# Nanobody designs against a LytR/AlgR family response regulator

The target is a LytR/AlgR family response regulator protein from Bacteroidales.

Target sequence: MKWFELLQQPQEEIESIFVKSDYKLIQVELKNILYIEGLKDYIKIYEENSPKPILSLMSMKSIEELLPASRFIRVHRSYIVQKDKIRIIDRGRIVFGKNYIPVSDSYKQIFQDFLNKRS

Starting nanobody, numbered sequentially along the chain: QVQLQESGGGLVQAGGSLRLSCAASGRTGIIKIMGWFRQAPGKEREFVAAINRNGFIIYDADSVKGRFAISRDNAKNTVYLQMNSLKPEDTAVYYCAAAEKVKFFFTEDDADYWGQGTQVTVSS

All structures and shifts in binding are computational predictions, and none has been confirmed by measurement.

## Design 1: I58S and V102P

Variant I58S/V102P has much lower predicted affinity than the starting nanobody, which remains the current lead. Originally, I58 in CDR2 packs against target I89, while V102 in CDR3 touches target L115 and makes a backbone hydrogen bond to N116. The variant cannot be placed reliably. Serine removes hydrophobic surface and proline removes a backbone NH, so either could be responsible.

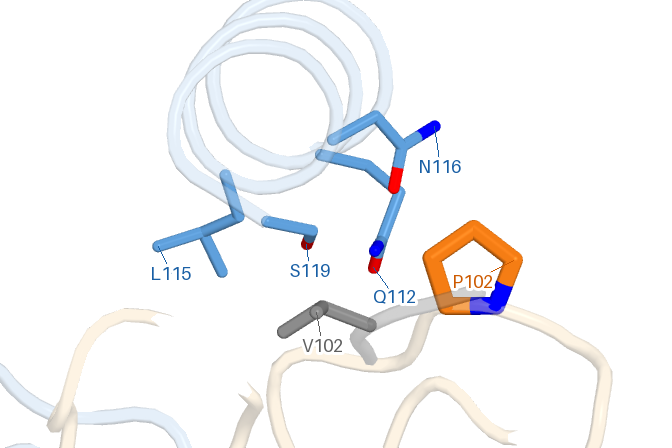
V102P near target Q112, L115, N116 and S119, with the old side chain gray, the new one orange and target residues blue. Here and below, any dashes link polar atoms that lie close in one sampled model; the discussion ignores those that don't recur across predictions.

## Design 2: F104G

F104G is likely a large setback and is dropped. The CDR3 phenylalanine lies against target G92, K108, F111 and Q112, and without it no dependable binding arrangement emerges. The ring probably anchors the loop to this largely helical patch.

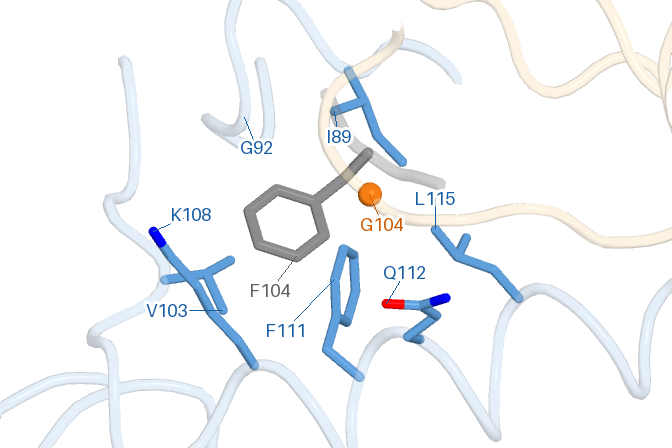
F104G with target G92, K108, F111 and Q112.

## Design 3: K103S and F104W

Consider K103S with F104W, a pair predicted to leave binding about the same, so the current lead stands. Lysine and serine at binder position 103 both only graze target Q112. Tryptophan keeps the phenylalanine's contacts and adds target V103 and L115, and binder V102 gains a backbone hydrogen bond to Q112. The larger ring fits, but the added contacts bring the pair no net gain.

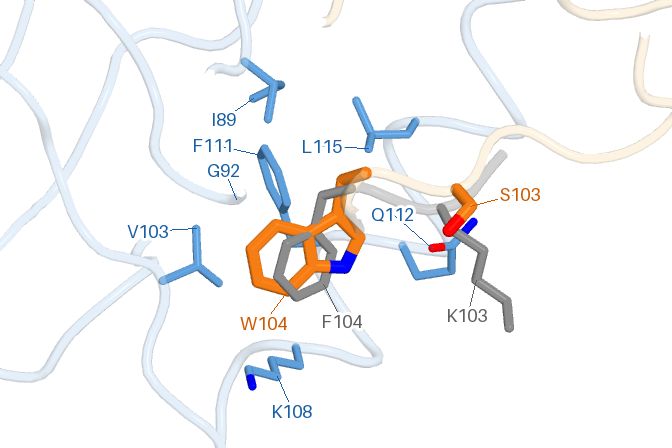
F104W and K103S with target V103, F111, Q112 and L115.

## Design 4: G55F and Y59I

Under G55F/Y59I, interaction with the target is expected to be favoured, and this design becomes the current lead. Both changes lie in CDR2. Position 55 only brushes target R87, before and after. I59 preserves the tyrosine's backbone hydrogen bonds with target I89 and R91 and adds packing against I88 and D90. Isoleucine suits such strand-like pairing, although its contribution cannot be separated from that of G55F.

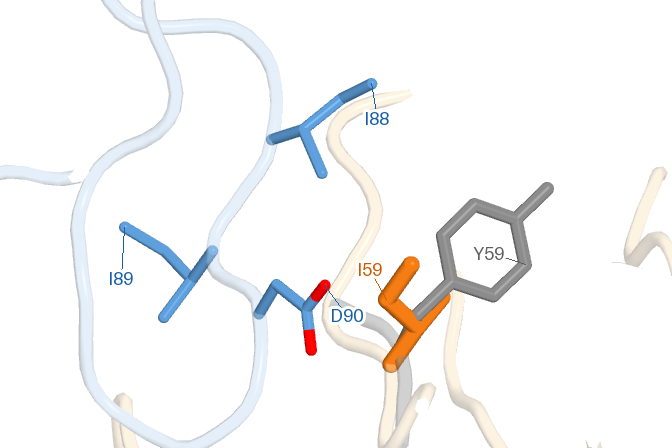
Y59I with target I88, I89 and D90.

## Design 5: F55P

Variant F55P has lower predicted affinity than the current lead and is discarded. Either residue makes only glancing contact with target R87, but the neighbours suffer. Binder N54 loses its hydrogen bond to the target R118 backbone, F56 loses target I89, and I59 loses target I88. Proline's constrained backbone may distort the CDR2 turn.

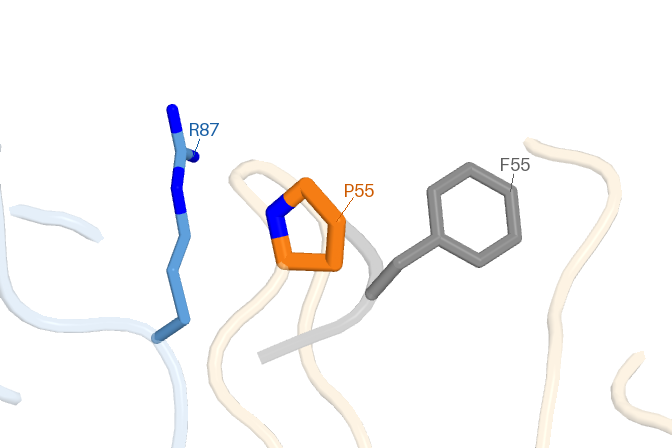
F55P beside target R87.

## Design 6: N52L

N52L is likely a setback and is not kept. The CDR2 asparagine hydrogen-bonds to target S119, whereas leucine can only rest against it. Binder F56 also loses contact with target I89. A small polar side chain appears better matched to this terminal serine.

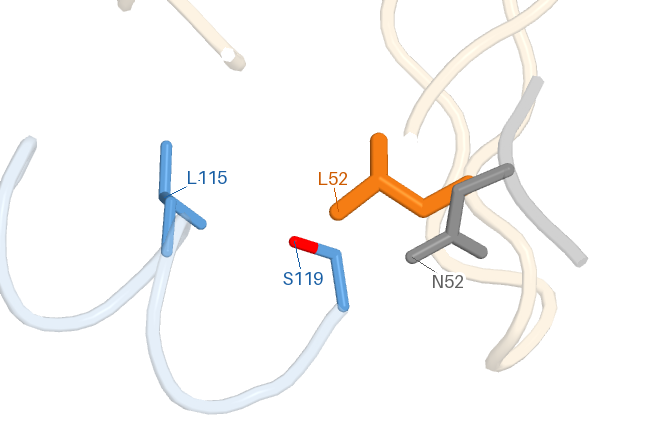
N52L with target L115 and S119.

## Design 7: I57G and F104G

Consider I57G with F104G, a pair predicted to worsen binding greatly and therefore rejected. In the current lead, I57 pairs its backbone with target R87 and I89, and F104 contacts target G92, V103, K108, F111 and Q112. The variant has no credible modelled position. Since F104G alone caused a large loss earlier, the effect of I57G remains unknown.

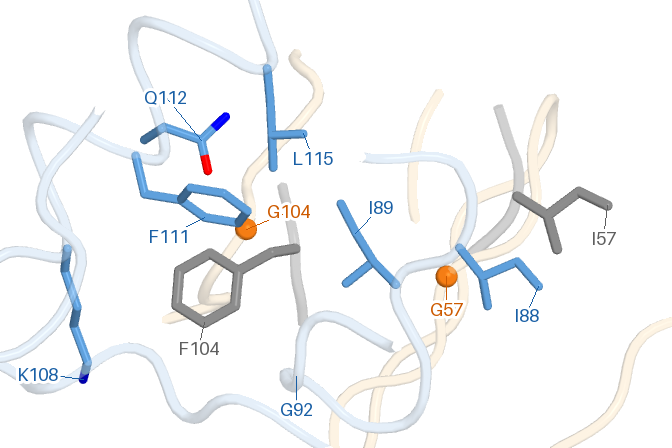
F104G and I57G with target I88, I89, K108, F111 and Q112.

## Design 8: K32T and K103R

Under K32T/K103R, interaction is expected to be disfavoured, and the current lead is unchanged. In CDR1, the shorter threonine still touches target S119 but lacks the lysine's hydrogen bond to the N116 backbone. K103 packs against target Q112 in the current lead, while arginine hardly meets it. Binder I59 also loses target I88. Either change could account for the decline.

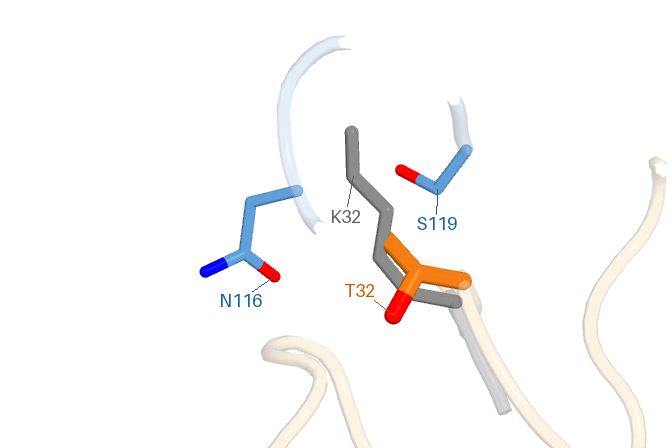
K32T with target N116 and S119.

## Design 9: I57M

Variant I57M has much higher predicted affinity and becomes the current lead. Methionine retains the backbone hydrogen bonds with target R87 and I89 and adds packing against I88. Its longer, flexible side chain probably reaches hydrophobic surface that isoleucine misses, reinforcing the pairing of CDR2 with the target strand.

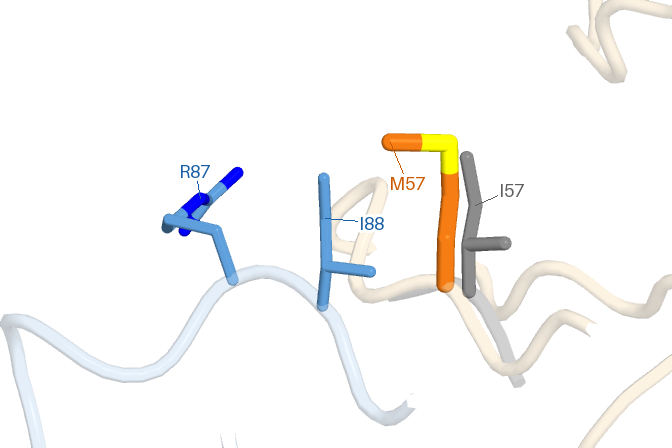
I57M with target R87 and I88.

## Design 10: N52H and F55S

N52H with F55S is likely a large setback and is set aside. In the current lead, N52 only skims target R118 and S119, and F55 skims R87. These light contacts do not explain why the variant cannot be positioned with confidence. Crowding by histidine or an altered CDR2 turn is possible.

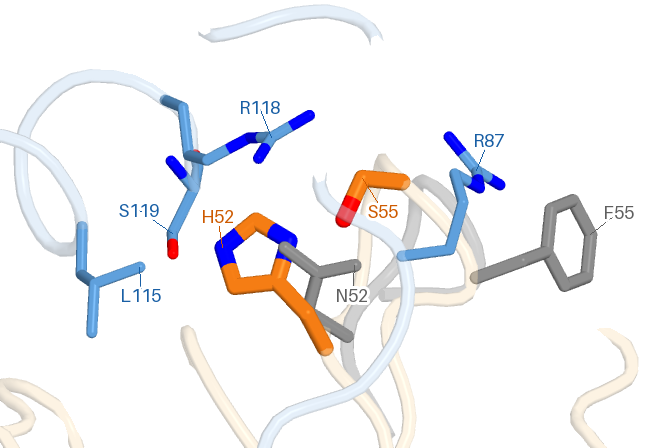
N52H and F55S laid onto the earlier design's pose, with target R87, L115, R118 and S119.

## Design 11: K103G

Consider K103G, which is predicted to worsen binding sharply and is not carried forward. The lysine packs against target Q112, and the glycine variant finds no reliable placement. Serine was tolerated here alongside F104W, so the cause may be a loosened CDR3 backbone more than the missing lysine contact.

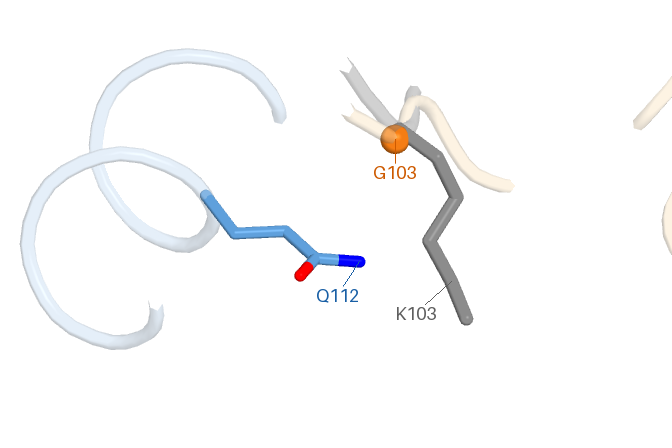
K103G beside target Q112.

## Design 12: F104G

Under F104G, now made in the lead carrying M57, interaction is expected to be strongly disfavoured, and the change is dropped again. Packing against target G92, K108 and F111 disappears, as does a backbone hydrogen bond to Q112. Glycine makes only a backbone hydrogen bond with G92, apparently a poor substitute for a hydrophobic side chain.

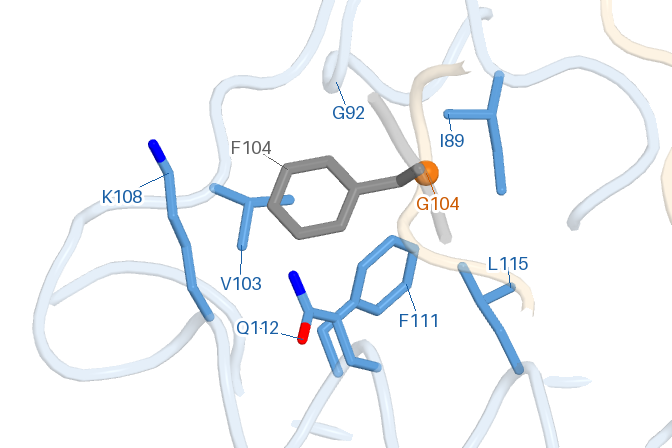
F104G with target G92, K108, F111 and Q112.

## Design 13: F104L

Variant F104L has higher predicted affinity and becomes the current lead. Leucine keeps target K108, F111 and the backbone hydrogen bond to Q112, and it trades G92 for packing against V103 and Q112. Elsewhere, binder N52 regains its hydrogen bond to target S119 and V102 packs against N116. The gain comes despite binder K103 losing target Q112 and binder D60 approaching the like-charged target D90. The pocket seems to need hydrophobic filling, but not an aromatic ring.

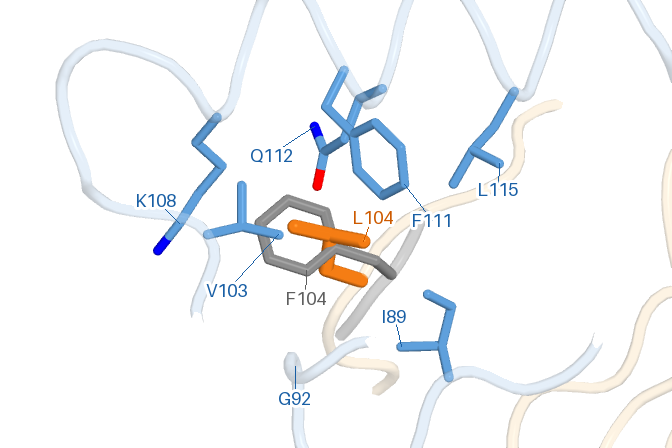
F104L with target V103, K108, F111 and Q112.

## Design 14: F56W

F56W is likely a setback, so the current lead stands. Phenylalanine contacts target I86, R87, I89 and L115. Tryptophan instead hydrogen-bonds to the I86 backbone and lies against F114, L115 and R118. Binder D60 also moves away from target D90 and R91. The bulkier ring may shift how CDR2 sits on the target.

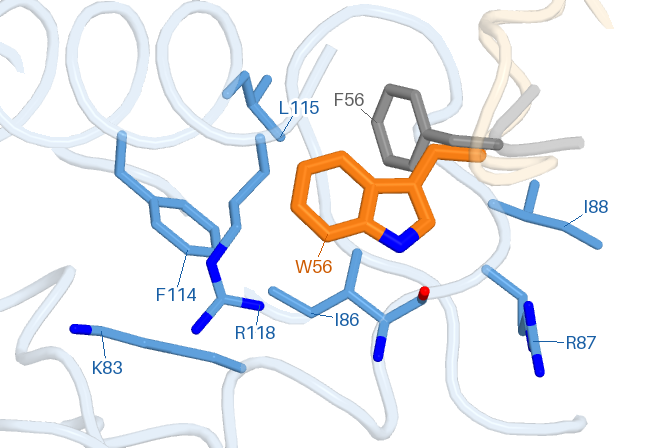
F56W with target I86, R87, F114, L115 and R118.

## Design 15: F55Q and F56Y

Consider F55Q with F56Y, a pair predicted to worsen binding and also discarded. Position 55 remains marginal to target R87. Tyrosine keeps target I86 and touches and hydrogen-bonds to R118, but gives up R87, I89 and L115. Binder K32 and N52 lose their hydrogen bonds to target N116 and S119. The hydroxyl may draw the ring out of its hydrophobic site, though F55Q could contribute.

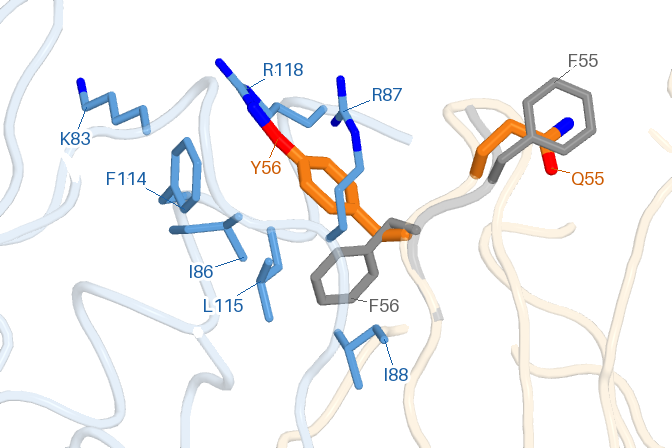
F56Y and F55Q with target I86, R87, L115 and R118.

## Design 16: F56I and K101E

Under F56I/K101E, interaction is expected to be favoured, and both changes are kept. Of the phenylalanine's target contacts, isoleucine retains only L115. Position 101 in CDR3 scarcely touches target N116 with either charge. Binder N52 gains a hydrogen bond to the target R118 backbone, while K32 exchanges its hydrogen bond to N116 for packing. A compact residue at 56 may let CDR2 settle better, or glutamate may suit the basic target surface. Neither change is tested alone.

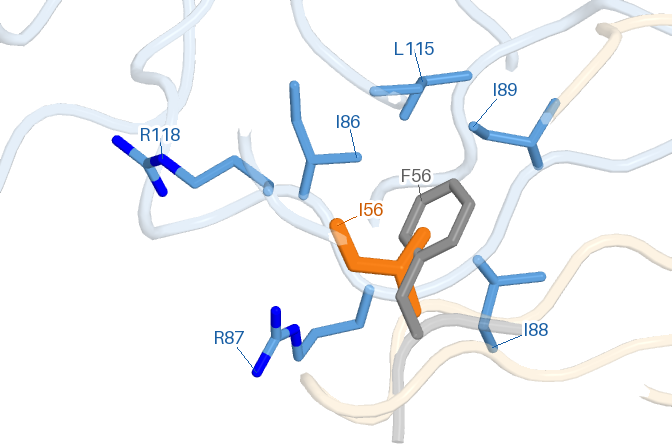
F56I with target I86, R87, I89 and L115.

## The final design

Design 16 is the best overall, carrying G55F, F56I, M57 in place of I57, Y59I, K101E and F104L. Its interface is modelled with confidence, and its predicted binding is far better than that of the starting nanobody.

Final sequence: QVQLQESGGGLVQAGGSLRLSCAASGRTGIIKIMGWFRQAPGKEREFVAAINRNFIMIIDADSVKGRFAISRDNAKNTVYLQMNSLKPEDTAVYYCAAAEEVKLFFTEDDADYWGQGTQVTVSS

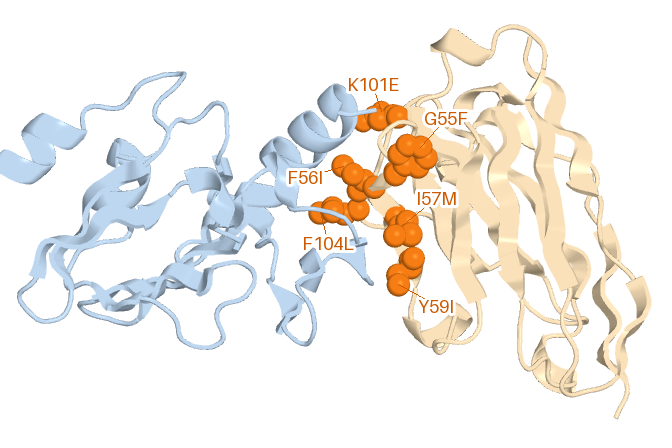
The final complex, with the target pale blue, the binder pale orange and side chains that differ from the start as orange spheres.

## What the target wants from a binder

The predictions favour a CDR2 that pairs its backbone with target R87, I89 and R91 through binder positions 57 and 59. Hydrophobic side chains line this pairing: M57 and I59 on target I88, and I58 on I89. Methionine at 57 gives the clearest gain from a single change. Framework D62 adds a salt bridge to target R91.

They also favour a hydrophobic residue at binder position 104, preferably leucine, against target I89, V103, K108, F111 and Q112. Compact nonpolar residues at 56 and 102 cover target L115. At the end of the target chain, binder N52 and N54 supply hydrogen bonds to the R118 backbone, and N52 also bonds to S119.

The predictions argue against glycine at binder position 103 or 104, proline at 55, leucine at 52 and tryptophan at 56. Tyrosine at 56, histidine at 52, serine at 58 and proline at 102 are also suspect, but appear only in paired changes. Extra contacts alone do not ensure better predicted binding.